# Substitutions in an antibody Fv against a Rhizobium protein

The target is the arginyl tRNA synthetase N-terminal domain-containing protein from Rhizobium.

Target sequence: MSVKSAALAALASAYKLNGLEAAPSVVRSTKPEFGDLQCNDMMPLAKAAGKTARELAASVATAAHHDVFEDVSVAGPGFLNFRLSNETIAQRRQLCWEIPR

Starting Fv, numbered sequentially along each chain: VH: EVQLVQSGAEVKKPGASVKVSCKASGYNATYGPTHWVRQAPGQGLEWMGRIRFRRGGTNYAQKFQGRVTMTRDTSISTAYMELSRLRSDDTAVYYCARYRLQYWGQGTLVTVSS VL: QSVLTQPPSVSEAPRQRVTISCSGSSSNMENNDMHWYQQLPGKAPKLLIYYDFARAAGVSDRFSGSKSGTSASLAISGLQSEDEADYYCAARDRSLRRWVFGGGTKLTVL

Folding the sequences together gives this model.
């Protein structure tokens, strides 16, 4: 399972628990301080959910779990930032080292 | 809703080991880690470590490295914390917690006395 | 060692407002989300505030959280005798990949 697929799976579960009917989306983080992947869905979903984007983000982050990630944090107006676990980082480094350039 | 039920209180002698269980109900066993936090009498909360159910990966606080072992049995939704080479300052209430420390067990008192 | 510092105790009269502070290094505060727990005597901790300001389910709006710079605060308005408890701040230290608790603050309602 790719790290993107793992994030989408965790978000799909969390969306269901929060009554959100949207398909989740993630992008690759552009800066290290934002972690590895970012979900920007909370702003467009907040109005329909009857919450602020940060409040919705906190609720979704609390429910979003997968062993690929060590942490899911809330930043700014309601961005969700995903950081890879050490085990996942080690697995990706091993594969990269073993693959010819 | 998630409920965490821990094993009962224990009295141990110095040098012994203790194994505390934490059974979860009303949740998927593949969801997130189980954390262990202890509290000595009259003292604050101290994070000991966590175990992930799916892969069994552990992360221990440096203070407990070499003395703590965390395991799980996914078939019965139960996590375990074993602390070895007990000493009197290990007397504490031991809690399990889940979902980024949102849900807590009732605590297990472990008394270490000679 | 806790890297999150709380006053050991605070007190205030009924129906008044109290603020409990939690201070840490910039790496503990700016890069990490802050959570707050209430512990009633003889009970397990109960989550009050997560991700700096969000109230947990069933928590009164008398409880609020904020964070600025190297300091976080839990505010309790309309103080009641049942608010007498120990209060802990907690954060996840991303570099050590562990949870850190403040030393706790005992609230007395006089």
């Amino acid at each position: 399972m790719s790290v993107k697929s793992a994030a989408l799976a965790a978000l799909a579960s969390a969306y269901k628990l929060n009554g959100l009917e949207a398909a989740p989306s993630v992008v690759r983080s552009t800066k290290p301080e934002f972690g590895d992947l970012q979900c920007n869905d909370m702003m467009p979903l907040a109005k329909a959910a009857g919450k602020t984007a940060r409040e919705l983000a906190a609720s979704v982050a609390t429910a979003a779990h997968h062993d690929v990630f060590e942490d899911v944090s809330v930043a700014g107006p309601g961005f969700l930032n995903f950081r890879l676990s050490n085990e996942t980082i080690a697995q990706r480094r091993q594969l990269c080292w073993e693959i010819p350039r | 809703e998630v409920q965490l039920v821990q094993s009962g209180a224990e009295v141990k002698k110095p040098g012994a080991s203790v194994k505390v269980s934490c059974k979860a109900s009303g949740y998927n066993a593949t969801y997130g880690p189980t954390h262990w936090v202890r509290q000595a009498p009259g003292q604050g909360l101290e994070w000991m470590g966590r175990i992930r159910f799916r892969r069994g990966g552990t992360n221990y606080a440096q203070k407990f490295q070499g003395r703590v072992t965390m395991t799980r049995d996914t078939s019965i939704s139960t996590a375990y914390m074993e602390l070895s080479r007990l000493r009197s300052d290990d007397t504490a209430v031991y809690y399990c917690a889940r979902y980024r420390l949102q849900y807590w067990g009732q605590g297990t008192l472990v008394t270490v006395s000679s | 060692q806790s890297v999150l510092t709380q006053p050991p105790s605070v007190s205030e009269a009924p129906r008044q407002r109290v603020t409990i502070s939690c201070s840490g290094s910039s790496s503990n505060m700016e890069n990490n989300d802050m959570h707050w727990y209430q512990q009633l005597p003889g009970k397990a901790p109960k989550l009050l505030i997560y991700y700096d300001f969000a109230r947990a389910a069933g928590v009164s709006d008398r409880f609020s959280g904020s964070k600025s710079g190297t300091s976080a605060s839990l505010a309790i308005s309309g103080l009641q005798s049942e608010d007498e408890a120990d209060y802990y701040c907690a954060a996840r230290d991303r570099s050590l990949r562990r949870w850190v608790f403040g030393g706790g603050t005992k609230l007395t309602v006089l």

All structures and outcomes here are model predictions, untested by experiment.

1. The first variant is VH R50K + VL Y50W. VH Arg50 forms a salt bridge with target Glu70, and the framework residue VL Tyr50 rests on target Ala58. Predicted binding is sharply reduced, so the starting design remains the current lead. The model cannot place this variant reliably, leaving it unclear whether the shorter lysine or the bulkier tryptophan is responsible.

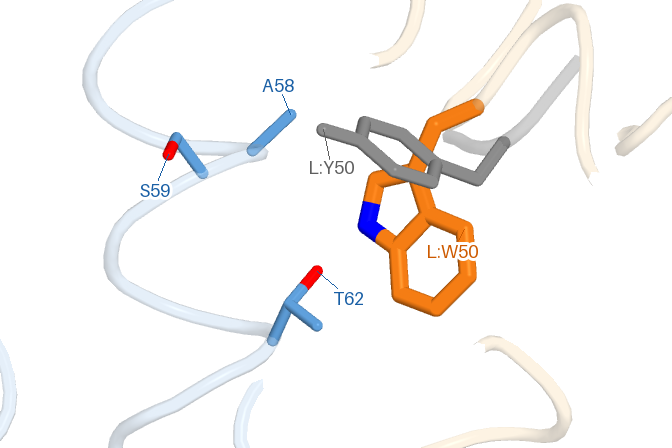
VL Y50W beside target Ala58, Ser59 and Thr62, with the old side chain gray, the new one orange and the target blue. In every panel, a dashed line is a polar contact in that particular model; the description keeps to bonds found in a majority of the models.

2. Next comes VH R55K + VL Y51N. The VH Arg55 backbone hydrogen-bonds to target Asp67. VL Tyr51, in CDR-L2, covers target Ala58, Ala61, Ser73 and Val74 and hydrogen-bonds to the Val72 backbone. Computed binding goes down steeply, and the pair is dropped. No dependable complex emerges, but lysine could keep a backbone bond, making the lost ring the likelier cause.

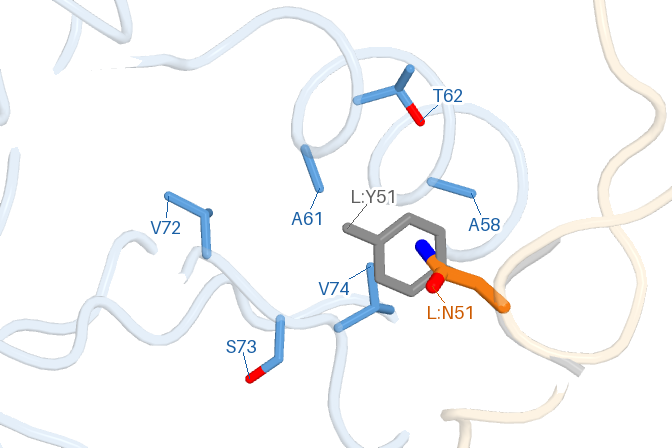
VL Y51N with target Ala58, Ala61, Thr62 and Val72 to Val74.

3. In VH Y99F + VL D33N, the CDR-H3 tyrosine only grazes target Thr62 and His65, while the CDR-L1 aspartate hydrogen-bonds to the target Val74 backbone. The pair is predicted to strengthen binding greatly and becomes the current lead. VH Phe99 packs against His65, and VL Asn33 keeps the backbone bond while settling against Ser73 and Val74. VL Tyr51 also reaches Thr62, though VL Arg94 loses its salt bridge to target Asp71. Shedding a hydroxyl and a charge may make close packing easier, but neither substitution can be credited alone.

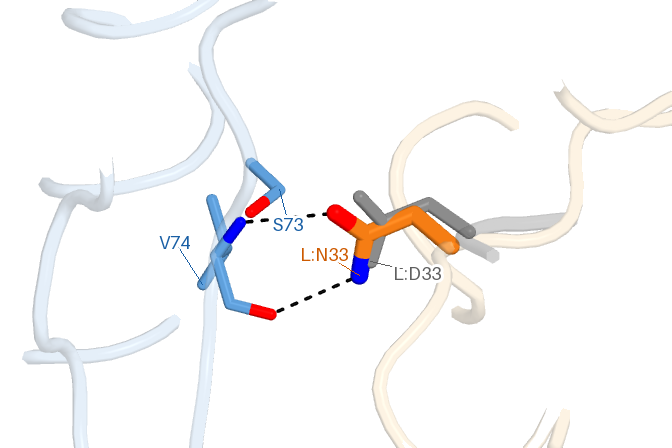
VL D33N next to target Ser73 and Val74.

4. VH R54Q + VH T58P changes CDR-H2 residues that just brush target Asp67 and Glu87, respectively. Predicted binding is essentially unchanged, and the current lead stays. VH Gln54 bonds to Asp67 through its backbone, VH Pro58 makes no lasting contact, and VH Arg52 loses a hydrogen bond to the target Phe69 backbone. Neither original side chain seems essential.

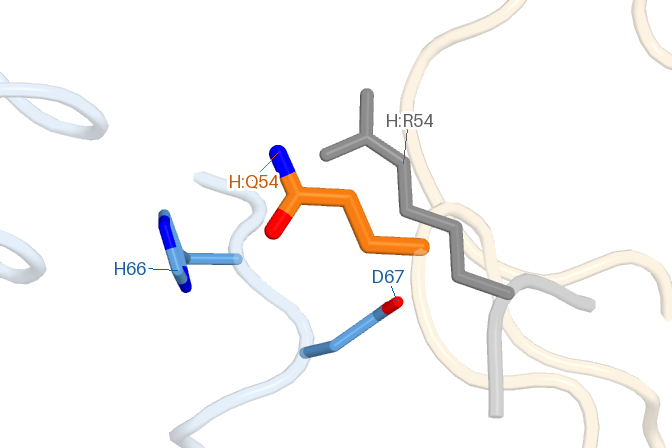
VH R54Q near target His66 and Asp67.

5. VH R100I + VL Y51N replaces the broadly packed tyrosine together with a CDR-H3 arginine. VH Arg100 hydrogen-bonds to target His65 and the backbones of Ala61 and Ala64, and leans on Val72. This variant badly underperforms in silico and is discarded. Its position on the target is uncertain. Isoleucine cannot supply those side-chain hydrogen bonds, but Y51N also appeared in variant 2, so the arginine's share is unknown.

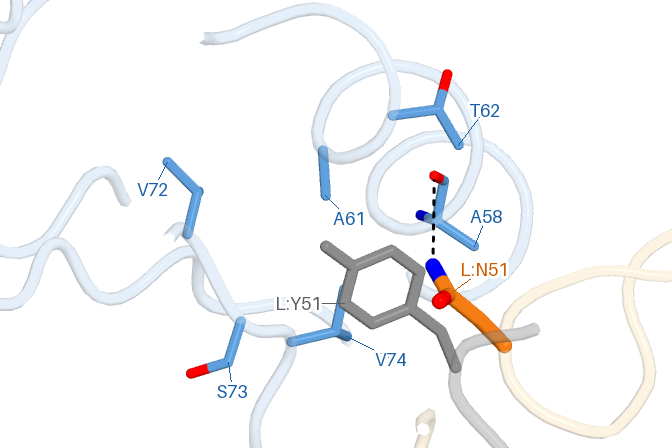
VL Y51N beside target Ala58, Ala61, Thr62 and Val72 to Val74.

6. VH R52G + VL Y51H pairs another replacement for that tyrosine with removal of an arginine that bridges to target Asp67, Glu70 and Glu87 and bonds to the Phe69 backbone. Computed binding holds about level, and the current lead is retained. VH Gly52 hardly meets the target, while VL His51 still lies against Ala58, Ala61 and Val74. An aromatic ring may preserve the packing that matters most, and the VH Arg52 salt bridges look dispensable.

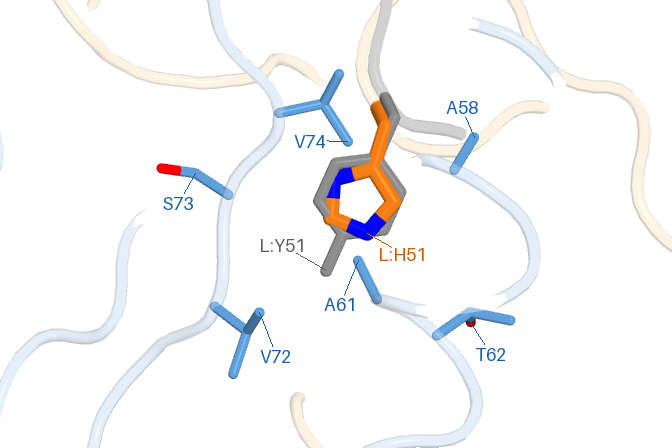
VL Y51H with target Ala58, Ala61, Thr62 and Val72 to Val74.

7. With VH R50K + VL N33S, the arginine being replaced pairs with target Glu70 and Glu87, and the asparagine holds the strand at Ser73 and Val74. The combination is computed to be strongly unfavorable and is not kept. VH Lys50 bridges only to Glu70, and VL Ser33 has no stable contact. Both side chains may be too short to do their predecessors' jobs.

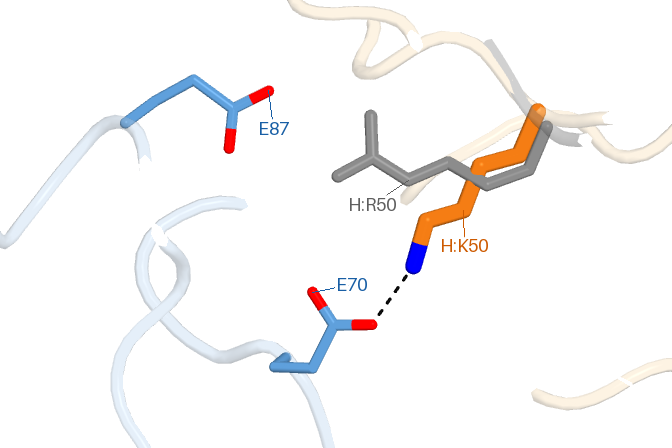
VH R50K facing target Glu70 and Glu87.

8. VH Y27F + VL R97S alters a CDR-H1 tyrosine that skims target Leu17 and a CDR-L3 arginine that hydrogen-bonds to target Asn86 and the Leu84 backbone. Predicted binding hardly moves, leaving the current lead in place. VH Phe27 has no persistent contact, and VL Ser97 only grazes Glu70. The arginine's bonds apparently add little, or are offset as VH Tyr31 comes to rest on Leu17.

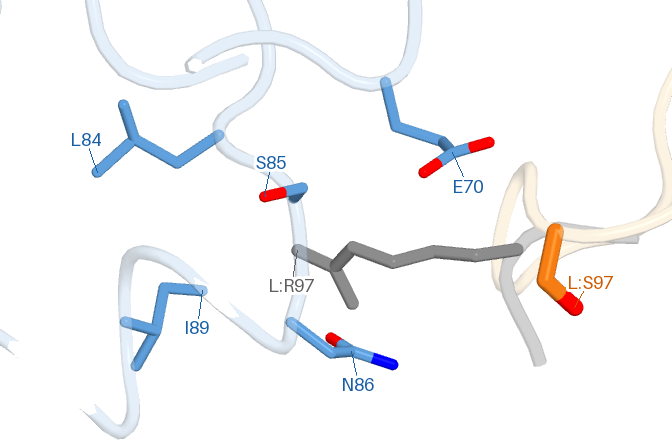
VL R97S among target Glu70, Leu84, Ser85, Asn86 and Ile89.

9. VL Y50F + VL D52G acts beside a target helix, where the tyrosine packs against Ala58 and Thr62 and the aspartate lightly touches Arg54. The pair is predicted to weaken binding substantially and is set aside. VL Phe50 keeps only Ala58, VL Gly52 makes no steady contact, and neighboring VL Asn33, Tyr51 and Phe53 each lose some packing. Losing the hydroxyl or making CDR-L2 more flexible could loosen the whole patch.

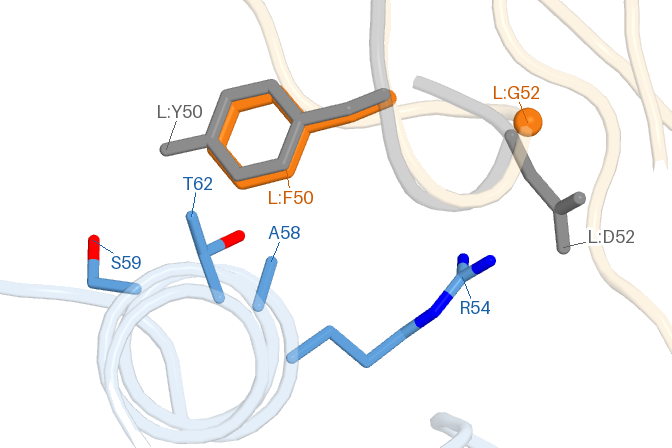
VL Y50F + VL D52G near target Arg54, Ala58, Ser59 and Thr62.

10. VH R52L + VH R54L replaces the arginine bridging target Asp67, Glu70 and Glu87, along with the one at the fringe of Asp67. Predicted binding is improved, and this becomes the current lead. VH Leu52 packs against Glu87, and the VH Leu54 backbone bonds to Asp67. Elsewhere, VH Tyr31 meets target His66, while VH Thr58 and Gln102 gain hydrogen bonds to Glu87 and Thr62, respectively. Thinning out an arginine-rich loop may help it settle, although the substitutions' separate effects are unresolved.

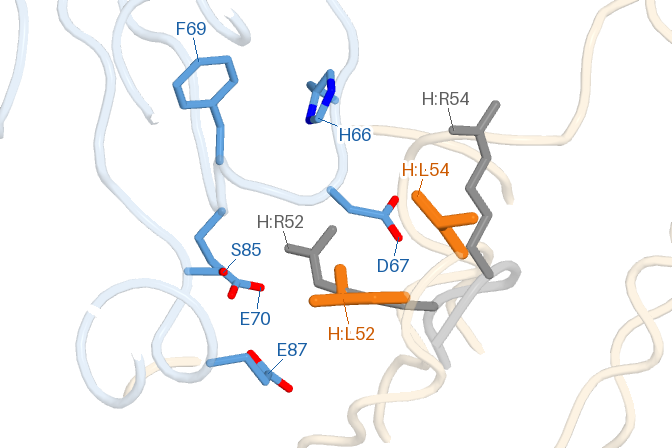
VH R52L + VH R54L with target His66, Asp67, Phe69, Glu70, Ser85 and Glu87.

11. In VH L52Q + VL F53E, the leucine starts against target Glu87 and the phenylalanine against target Arg54 and Glu55. The variant performs about equally in silico, so the current lead stands. VH Gln52 touches Asp67 and Glu87 and bonds to the Asp67 backbone, while VL Glu53 forms a salt bridge with Arg54. Lost hydrogen bonds from VH Gly32 and Gln102 may cancel these gains.

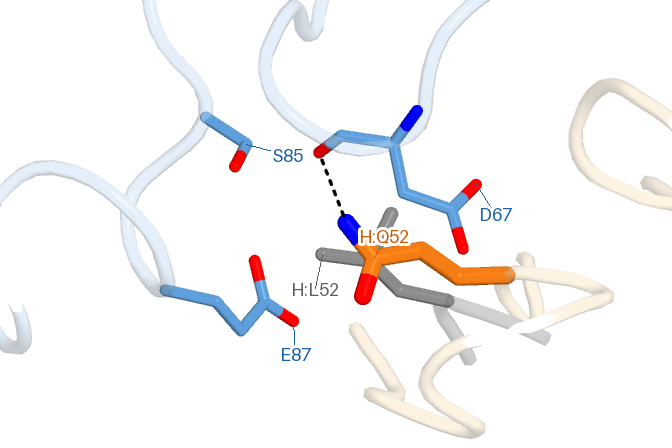
VH L52Q near target Asp67, Ser85 and Glu87.

12. VH L54R + VL Y51Q restores an arginine where the backbone bonds to target Asp67 and replaces the tyrosine spanning the target's Ala58–Thr62 helix and Val72–Val74 strand. Computed binding goes down markedly, and neither substitution is adopted. VH Arg54 keeps the backbone bond, but VL Gln51 contacts only Val74. Read alongside the asparagine and histidine variants, this suggests that an amide cannot stand in for the ring.

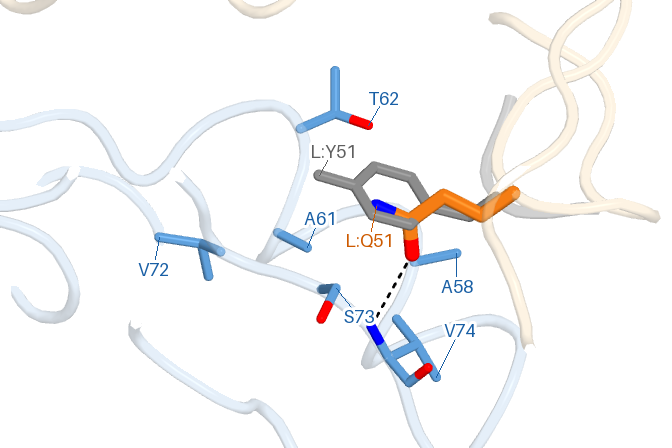
VL Y51Q with target Ala58, Ala61, Thr62 and Val72 to Val74.

13. VH L52D + VL R92L changes the leucine on target Glu87 and a CDR-L3 arginine lying against target Glu70 and Asp71. The pair is computed to be unfavorable and is left behind. VL Leu92 keeps that packing, but VH Asp52 puts a negative charge close to Glu87, and VH Arg50 loses its bridge to Glu70. Repulsion in this acidic patch is a plausible cause, perhaps compounded by removing the positive charge of VL Arg92.

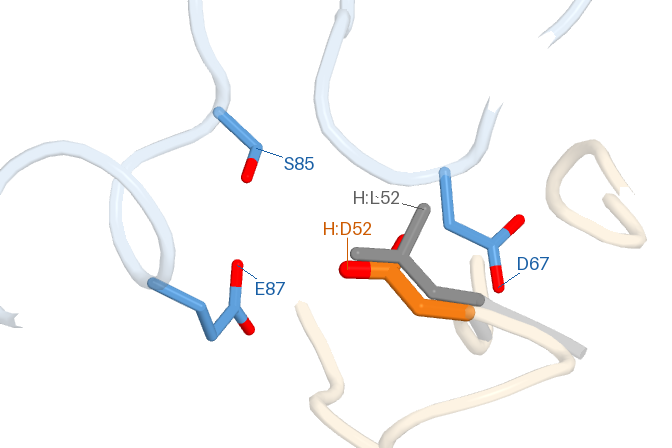
VH L52D beside target Asp67, Ser85 and Glu87.

14. VH R50A + VL D52N replaces the arginine paired with target Glu70 and Glu87 and the aspartate loosely touching target Arg54. Predicted binding is reduced, and the current lead carries on. Neither new residue holds a contact, though VL Arg97 picks up a bridge to Glu70. The missing VH Arg50 salt bridges probably matter, but the contacts do not explain why this decline is milder than in the lysine variants, whose accompanying substitutions differ.

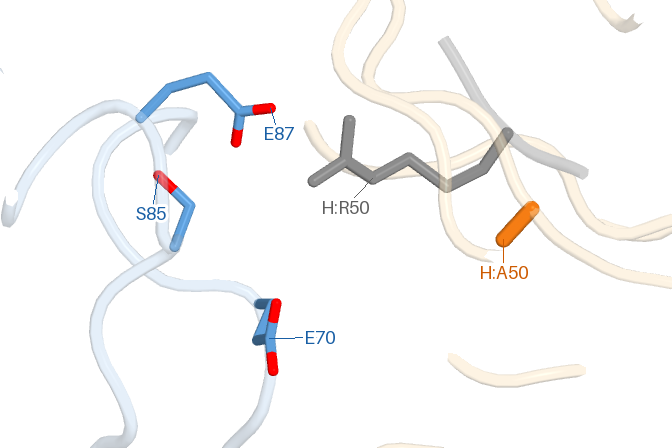
VH R50A with target Glu70, Ser85 and Glu87.

15. VL Y50G + VL D52P changes the tyrosine on target Ala58 and Thr62 and the aspartate near target Arg54. This variant underperforms by a wide margin in silico and is not retained. Neither replacement engages the target, and VH Arg100 loses its hold on Ala61, Ala64 and Val72. Removing the ring and constraining CDR-L2 with proline may disturb both chains' fit.

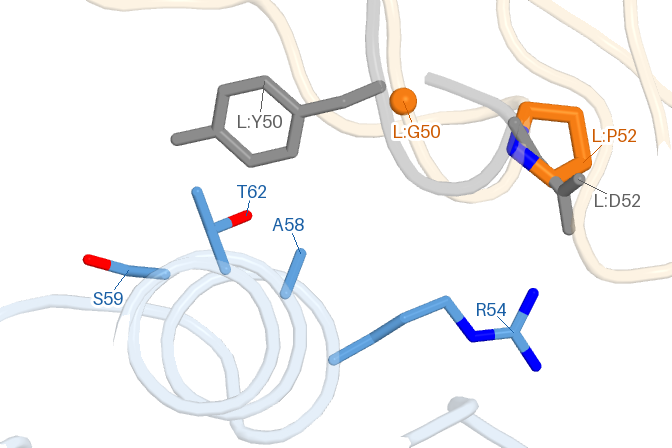
VL Y50G + VL D52P near target Arg54, Ala58, Ser59 and Thr62.

The best design overall is variant 10, carrying VH R52L + VH R54L + VH Y99F + VL D33N. Its interface is modelled with confidence, and its predicted binding is much stronger than that of the starting Fv.

Final sequences: VH: EVQLVQSGAEVKKPGASVKVSCKASGYNATYGPTHWVRQAPGQGLEWMGRILFLRGGTNYAQKFQGRVTMTRDTSISTAYMELSRLRSDDTAVYYCARFRLQYWGQGTLVTVSS VL: QSVLTQPPSVSEAPRQRVTISCSGSSSNMENNNMHWYQQLPGKAPKLLIYYDFARAAGVSDRFSGSKSGTSASLAISGLQSEDEADYYCAARDRSLRRWVFGGGTKLTVL

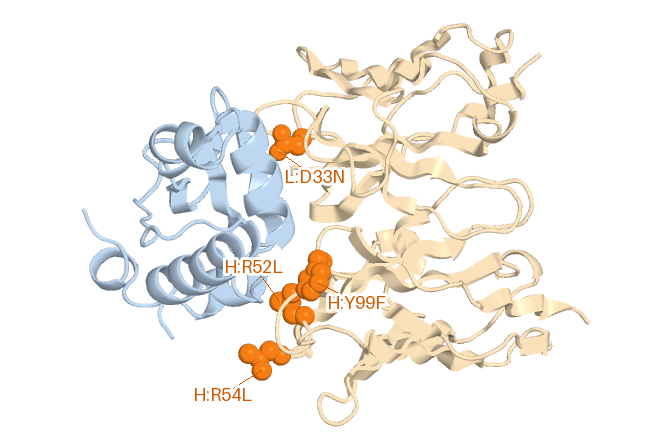
The final complex, with the target pale blue, the binder pale orange and side chains that differ from the start as orange spheres.

Since substitutions came in pairs, single-position preferences are inferences. Against the target's Ala58–Thr62 helix and Val72–Val74 strand, the predictions favor an aromatic ring at VL 51, preferably tyrosine, flanked by VL Tyr50 and a neutral VL Asn33 that bonds to the Val74 backbone. The best design also places VH Phe99 against target His65 and keeps VH Arg100 bonded to the Ala61 and Ala64 backbones.

At the target's acidic patch of Asp67, Glu70 and Glu87, the predictions favor VH Arg50 for the salt bridges, with leucines at VH 52 and 54 and CDR-H2 backbone bonds to Asp67. Glutamine looks tolerable at either leucine position. They disfavor an acid at VH 52, a shorter side chain at VH 50, an amide at VL 51 and serine at VL 33. VL Tyr50 and Asp52 are best left alone, as every variant changing either has lower predicted binding.